The starting design was a 66-residue minibinder that rested its second and third helices against a YHS domain-containing protein from Alphaproteobacteria, possibly a single domain of the full protein.

Target sequence: MKRFAFAALAAISFGLPAFAGPQFVDQTGYAVSGYDVVAYRSLDQVAVGQPQAAAVPGRTDITAEYNGAKFAFFSEENRAKFLENPAYFVPQYDGHCAYGVSKGGKVPGNPNLWRIVDDRLYLNITKNVVSFWEEDIPGNINLAEGNWPGIEPKDASGNPIPNFTSSAPNN

Starting binder: MSELLKKVEQITDPEILFMPVLLLDIASKISKSPKFSDEEKKERLKENKKPFKSLIDIGLEKKEQQ

Predicted complex (target, then binder):
Amino acid sequence: MKRFAFAALAAISFGLPAFAGPQFVDQTGYAVSGYDVVAYRSLDQVAVGQPQAAAVPGRTDITAEYNGAKFAFFSEENRAKFLENPAYFVPQYDGHCAYGVSKGGKVPGNPNLWRIVDDRLYLNITKNVVSFWEEDIPGNINLAEGNWPGIEPKDASGNPIPNFTSSAPNN
Amino acid sequence: MSELLKKVEQITDPEILFMPVLLLDIASKISKSPKFSDEEKKERLKENKKPFKSLIDIGLEKKEQQ
């Protein structure tokens, strides 16, 4: 009879996980109001000062959980891409308004008011905020990066997204 | 607007005040912007005002619960 082989216990060095602040979730119950966070990278991005393409709704039957929140996807392919690298696809600042973070606080991000800058996804809360954020994107991001460590662990915004009705997720 | 400003003055928690203060700052930036026509400023200020009341009500409601 062959004996049990002792499995050598591999010493795996885990760093302490960074604190992940709470993801903004609105009345839909989904991160990013149920819009597909992967799909943004398939949209054509227009010049600063012009309106972006609308966000792509996710499906209620194609979802994944990340950072304590549910995300919806347009396709199984997009969910699979997300699961390989969730941190790459999620909006910066846990789905909060980038301009708001540059000013020191959390307010909701609107899924349709997006921009990718240096391979990172940013959301803003209103068209007026977008207009002023876009006046100095590098400066506003620099301010937001400085502020974020101090505000990240605070509760997610409890405010609704103004001037917005989600058409996502759908079936 | 003076009625909404009186309600903002009742909110003392800085975290609750952040949204109304941000929207007031945006209103100031719209009014002072050399990039917008008078008609565009009017339209933008109207849109900026729409969410303001409900956000103040939410902020006052959260203060009452603390």
């Amino acid at each position: 009879m062959k004996r049990f082989a002792f499995a050598a216990l591999a010493a795996i060095s885990f760093g302490l996980p960074a604190f992940a602040g709470p993801q903004f979730v609105d009345q839909t119950g989904y991160a990013v109001s149920g819009y597909d966070v992967v799909a943004y990278r398939s949209l054509d991005q227009v010049a600063v000062g012009q309106p972006q393409a609308a966000a792509v709704p996710g499906r209620t039957d194609i979802t994944a959980e990340y950072n304590g929140a549910k995300f919806a996807f347009f396709s199984e392919e997009n969910r699979a891409k997300f699961l390989e690298n969730p941190a790459y696809f999620v909006p910066q600042y846990d789905g909060h308004c980038a301009y708001g973070v540059s000013k020191g606080g959390k307010v909701p991000g609107n899924p349709n008011l997006w921009r990718i800058v240096d391979d990172r996804l940013y959301l803003n809360i209103t068209k007026n905020v977008v207009s002023f954020w876009e006046e100095d994107i590098p400066g506003n991001i620099n301010l937001a990066e400085g502020n974020w460590p101090g505000i990240e662990p605070k509760d997610a915004s409890g405010n609704p997204i103004p001037n917005f009705t989600s058409s996502a997720p759908n079936n | 607007m003076s009625e909404l400003l009186k309600k903002v003055e009742q909110i003392t928690d800085p975290e609750i005040l952040f949204m109304p203060v941000l929207l007031l700052d945006i209103a100031s930036k719209i009014s002072k912007s050399p990039k917008f026509s008078d008609e565009e400023k009017k339209e933008r200020l109207k849109e900026n005002k729409k969410p303001f009341k409900s956000l103040i009500d939410i902020g006052l409601e959260k203060k009452e619960q603390q």

Along the binder's helix 2, F18, M19, L22, I26 and I30 covered a target surface running from G105 and V107 across Y99 to F132. Binder K35, in the following loop, formed a salt bridge with target E135. From helix 3, R44 hydrogen-bonded to target N128 and S131, while P51, L55 and I58 lay along the target loop bearing P160 and P162. None of these binders was made or assayed, and all structures and binding effects were computed.

## Candidate 1: L55K

Binder L55, which rested on target P160, became lysine. Predicted binding was essentially unchanged, and the starting design remained the parent sequence. K55 found no stable partner, although binder K50 now touched target N163. The leucine contact appeared dispensable.

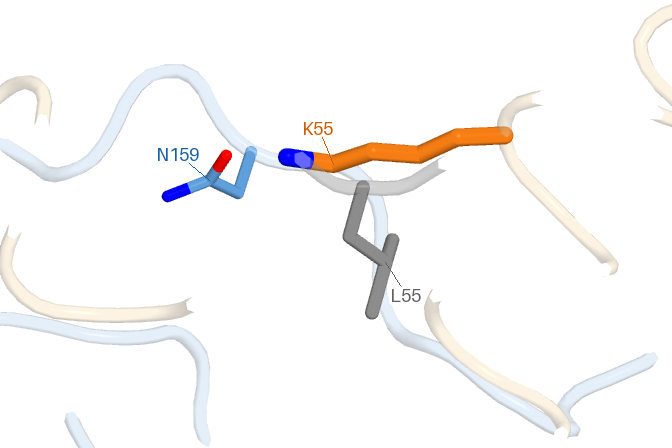
L55K near target N159, with the old binder overlaid on the new pose, the old side chain gray, the new one orange and target residues blue. Only one of the repeated predictions is pictured each time, with dashes for its possible hydrogen bonds; some don't hold up in repeat predictions, and the text doesn't count them.

## Candidate 2: L55M

The same leucine over target P160 was exchanged for methionine. This candidate matched the parent sequence in silico and was not kept. M55 preserved the proline contact and reached target N159, to no evident benefit.

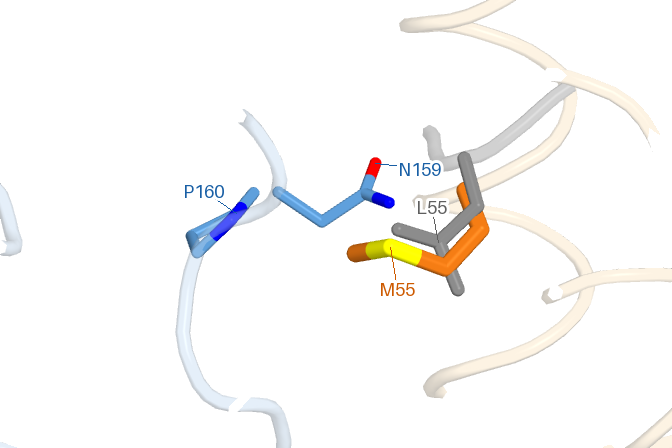
L55M beside target N159 and P160.

## Candidate 3: L22E

Glutamate replaced binder L22, which sat against target Y99, K103 and V107. The candidate was predicted to bind far more weakly. No reliable pose emerged, but burying a carboxylate among largely nonpolar groups would probably cost more than the nearby lysine could repay.

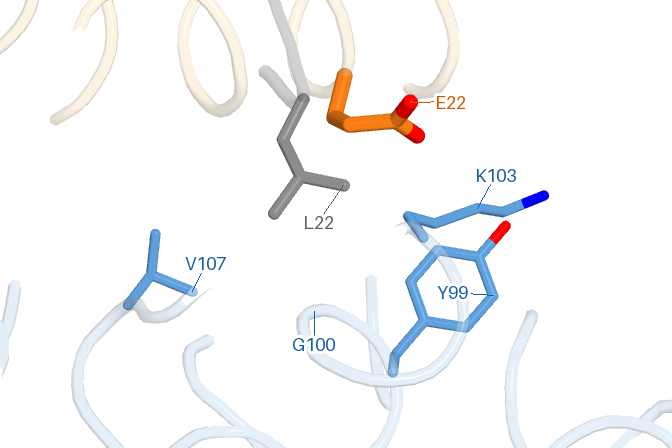
L22E with target Y99, G100, K103 and V107.

## Candidate 4: R44Y and K62Q

Two helix 3 residues changed: R44, hydrogen-bonded to target N128 and S131, and K62, which grazed target G158. The pair underperformed badly in silico, and the binder could not be placed with confidence. Loss of the arginine's bonds was a plausible cause, though this candidate could not separate the substitutions.

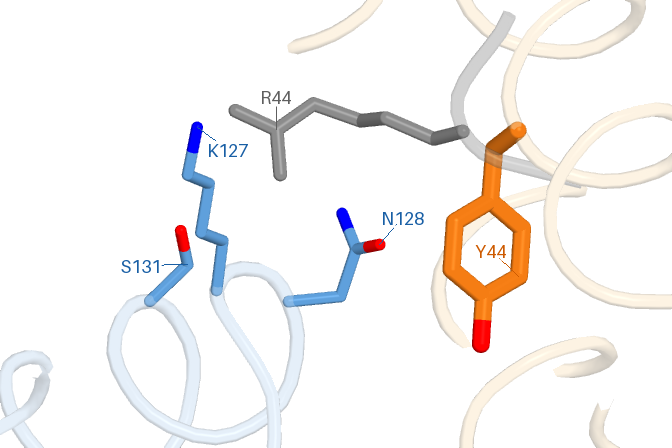
R44Y near target K127, N128 and S131.

## Candidate 5: P51E

Binder P51, a helix 3 residue touching target P162, became glutamate. Predicted to bind more tightly, this candidate became the parent sequence. E51 retained P162, reached target T126 and N163, and hydrogen-bonded to the latter. The longer polar side chain probably helped, and removing proline may also have steadied the helix.

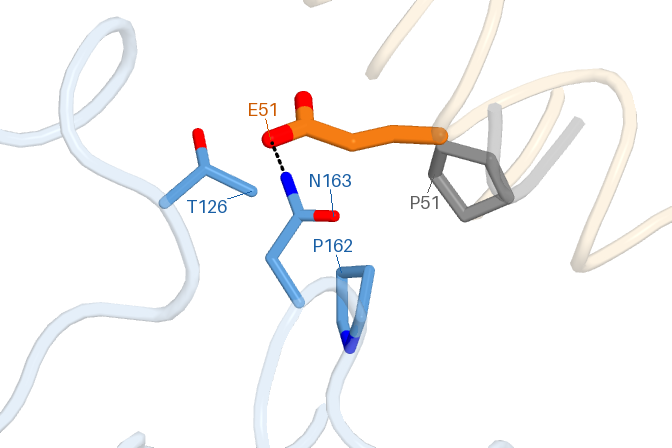
P51E with target T126, P162 and N163.

## Candidate 6: F18Y

A hydroxyl was added to binder F18, whose ring lay across target G100, K103, G104, G105 and V107. The candidate underperformed in silico. Y18 held only G104 and G105, and binder L22 lost target K103. Glycines let a ring approach the backbone closely, and this site seemingly left little room for anything beyond phenylalanine.

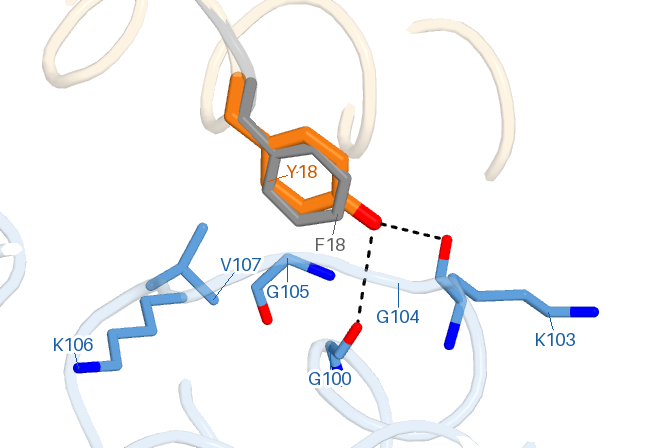
F18Y with target G100 and K103 through V107.

## Candidate 7: E15S

Serine replaced binder E15, which had a backbone hydrogen bond with target N159. The candidate was predicted to bind about as tightly as the parent sequence, which stayed in place. S15 bonded to target G158, backbone to backbone, and binder I16 gained contact with G158 and N159, while L22 lost target K103. These shifts may have offset one another.

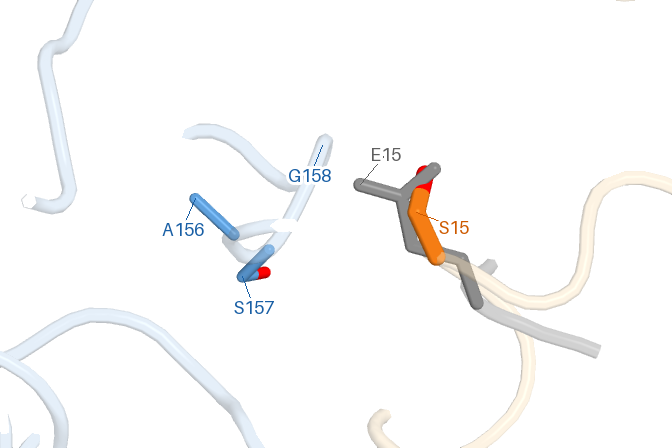
E15S near target A156, S157 and G158.

## Candidate 8: I16Q

Binder I16, only brushing target N159, became glutamine. Performance in silico held level, and the substitution was set aside. Q16 was just as peripheral, which probably explained the tolerance, although binder M19 lost target P162.

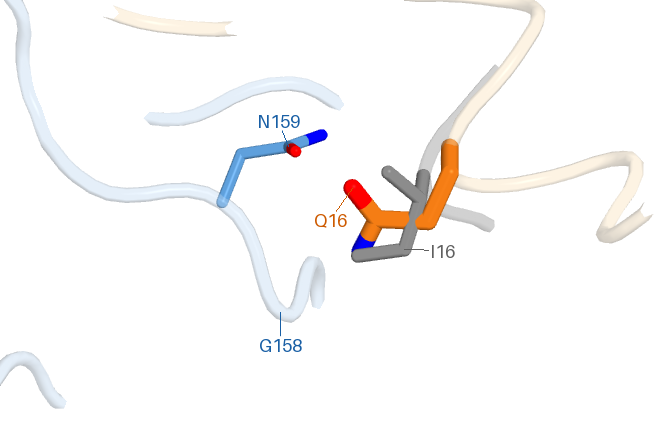
I16Q beside target G158 and N159.

## Candidate 9: K35R and R44H

This candidate altered binder K35, paired with target E135, and R44, bonded to target N128 and S131. Much weaker binding was predicted. R35 kept the salt bridge and added a hydrogen bond to S131, whereas H44 retained only a bond to N128. The shorter histidine was the likelier culprit, but it was not tested alone.

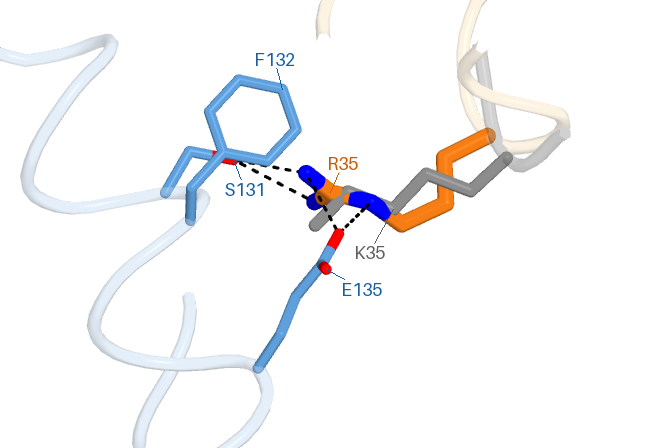
K35R with target S131, F132 and E135.

## Candidate 10: I26N

Asparagine took the place of binder I26, which nestled among target Y99, V129 and F132. The candidate was predicted to bind more weakly. N26 touched only F132, and binder F36 lost its own contact with that ring. A small polar amide was probably a poor filler for this hydrophobic patch.

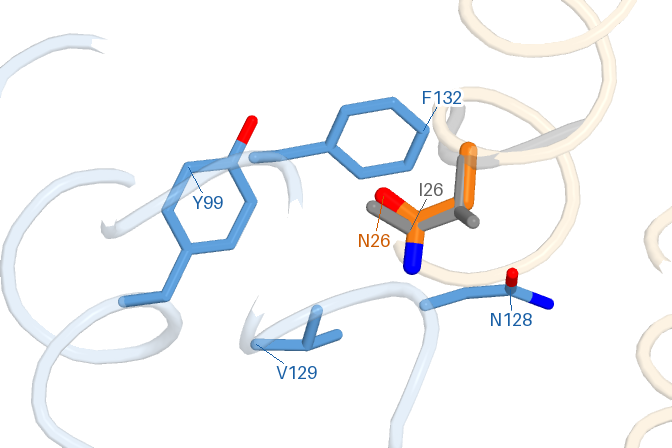
I26N with target Y99, N128, V129 and F132.

## Candidate 11: E15K and F36N

Substitutions were made at binder E15, with its backbone bond to target N159, and F36, which leaned on target F132. Together they underperformed by a wide margin in silico. K15 touched target D155 and made a backbone bond with G158, while N36 had no lasting contact. Losing the aromatic pairing may have mattered, but so may the charge reversal.

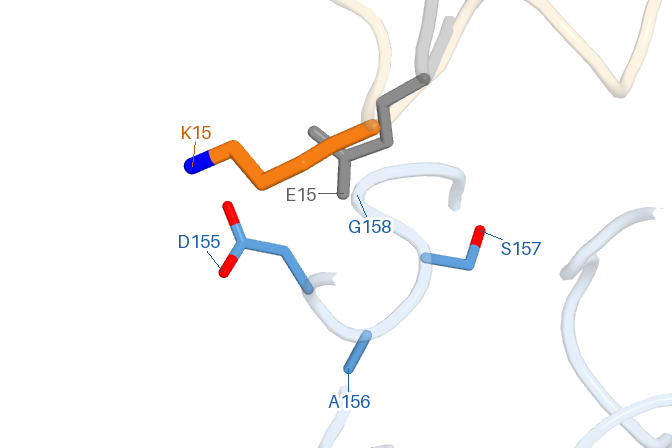
E15K near target D155, A156, S157 and G158.

## Candidate 12: F18W and M19R

Both binder F18, on the glycine-rich patch, and M19, against target V107, I125, N159 and P162, were enlarged. The prediction was for far weaker binding. W18 lost G100 and V107, and R19 kept only N159, to which it hydrogen-bonded. New polar links from binder D25 to target Y99 and K103 apparently could not replace the lost nonpolar packing.

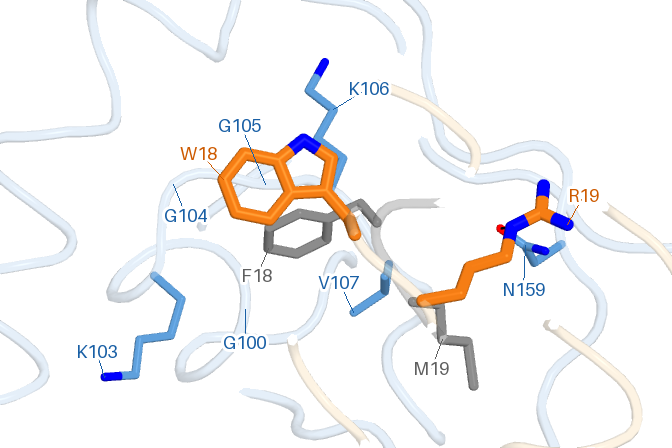
F18W and M19R with target G100, K103 through V107, and N159.

## Candidate 13: R44Y

Tyrosine was now the sole substitution, replacing the arginine that engaged target N128 and S131. The candidate severely underperformed in silico, again without a dependable pose. R44Y was thus damaging even without K62Q. Like histidine, tyrosine probably could not reproduce arginine's reach and array of hydrogen-bond donors.

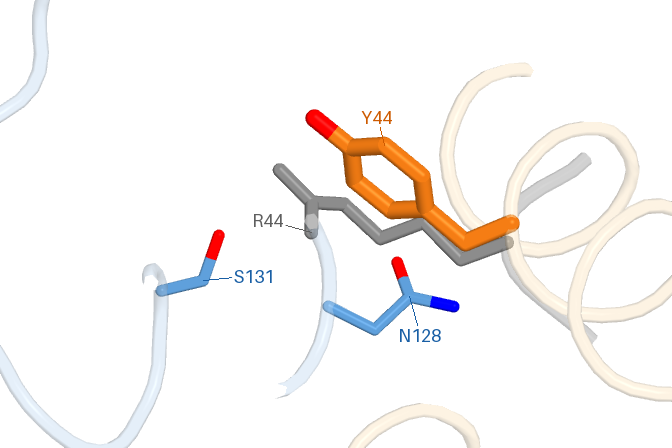
R44Y beside target N128 and S131.

## Candidate 14: S54E and G59A

Neither binder S54 nor G59, both in helix 3, had a persistent target contact. With both replaced, the candidate outperformed the parent sequence in silico and succeeded it. E54 lay against target P162 and hydrogen-bonded to the backbone of N163. A59 remained out of contact but may have stabilized the helix, so the credit could not be divided.

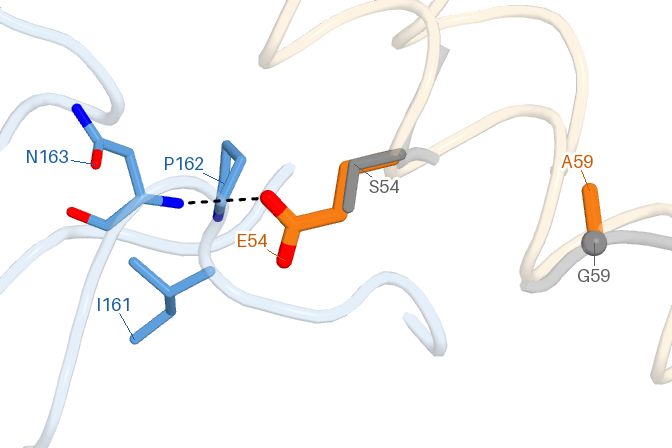
S54E and G59A near target I161, P162 and N163.

## Candidate 15: I58A

Binder I58, resting on target P160, was trimmed to alanine. Tighter binding was predicted, and the substitution was carried into the parent sequence. A58 still touched P160, so the contacts did not explain the gain. Alanine's strong helix preference or smaller bulk may have contributed.

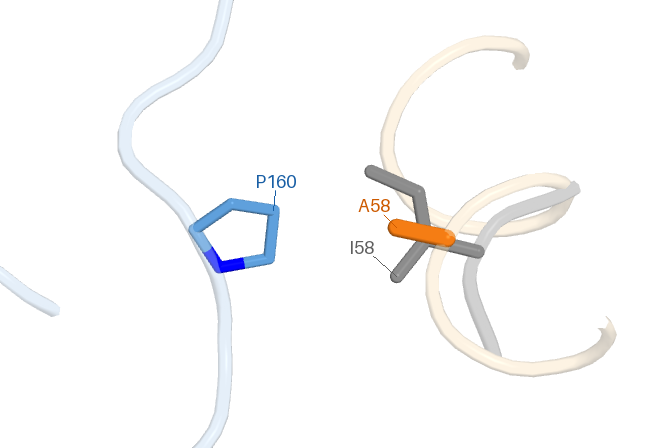
I58A beside target P160.

## Candidate 16: E15S and M19Q

Binder E15 by now only skimmed target K154 and N159, while M19 lay against V107, I125, N159 and P162. Substituting both gave a candidate predicted to bind more weakly. S15 had no stable contact. Q19 hydrogen-bonded to N159 and the P160 backbone but lost P162, and binder I26 lost target Y99. Either substitution could have been responsible.

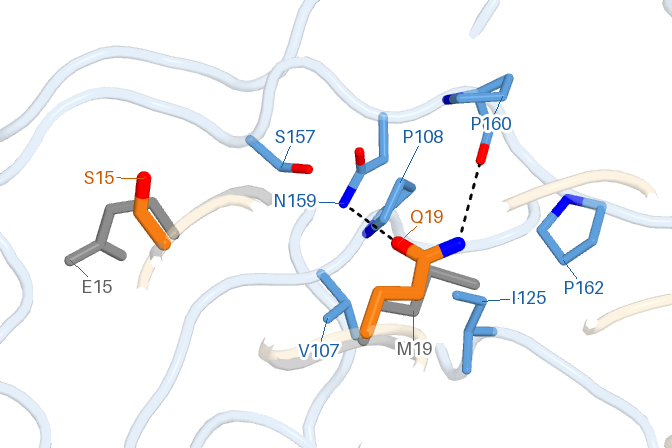
M19Q and E15S with target V107, P108, I125, S157, N159, P160 and P162.

## Candidate 17: F18Y and M19Q

Here the substitutions fell on binder F18, over the target's glycines, and M19, beside target V107 and I125. The combination underperformed in silico. Y18 retained only G105, while Q19 gained P108 and a bond to the P160 backbone but lost P162. Since F18Y had been unfavorable alone, the glutamine's share was uncertain.

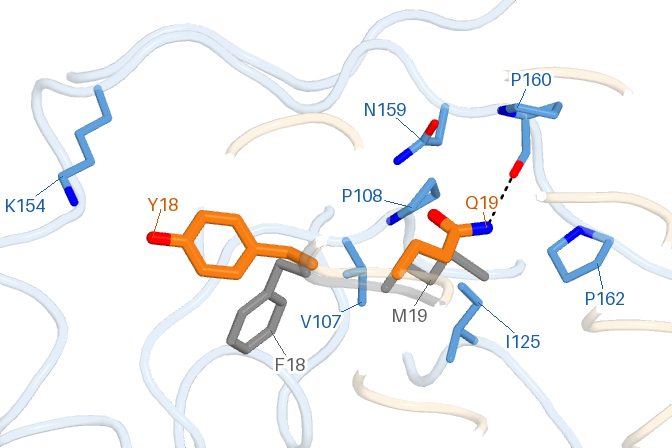
M19Q and F18Y with target V107, P108, I125, K154, N159, P160 and P162.

## Candidate 18: E15S

Serine alone replaced binder E15, at the fringe of target K154 and N159. The candidate was predicted to bind more weakly than the parent sequence. S15 hydrogen-bonded to target S157, N159 and the K106 backbone, but binder I16 lost G158 and N159, and M19 lost P162. The substitution had been neutral earlier, so its effect seemed to depend on the surrounding sequence.

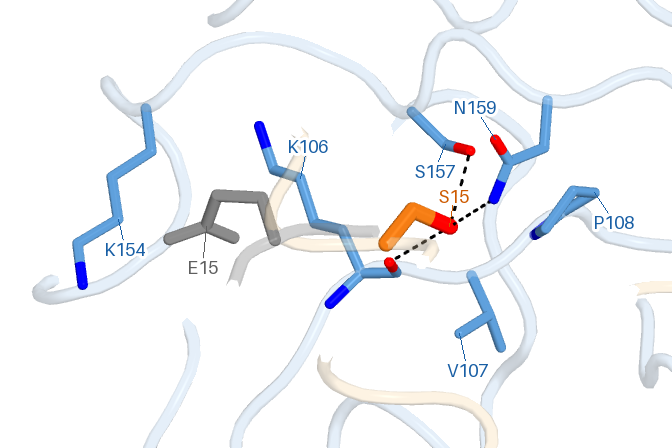
E15S with target K106, V107, P108, K154, S157 and N159.

## The resulting design and the target's preferences

Candidate 15, carrying P51E, S54E, I58A and G59A, was the best overall. It was predicted to bind far more tightly than the starting design, with a confidently modelled interface.

Final binder: MSELLKKVEQITDPEILFMPVLLLDIASKISKSPKFSDEEKKERLKENKKEFKELIDAALEKKEQQ

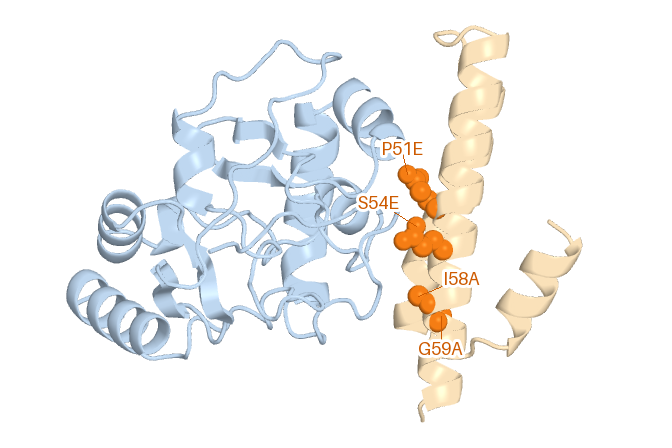
The final complex, with the target pale blue, the binder pale orange and side chains that differ from the start as orange spheres.

The predictions favored a nonpolar face on binder helix 2: phenylalanine at 18 over the target's glycines, leucine at 22 against Y99 and K103, and isoleucine at 26 among Y99, V129 and F132. They also favored arginine at 44 for target N128 and S131. Binder M19 and F36 seemed worth keeping, though neither was changed alone.

Along the target loop from P160 to N163, the predictions favored glutamate at binder position 51, alanine at 58, and the pairing of E54 with A59. Positions 16 and 55 tolerated the replacements tried. The changes to avoid were polar residues at 22 or 26, a larger ring at 18, an aromatic at 44 and, in the final sequence, serine at 15. New hydrogen bonds did not rescue predicted binding when nonpolar packing was lost alongside them.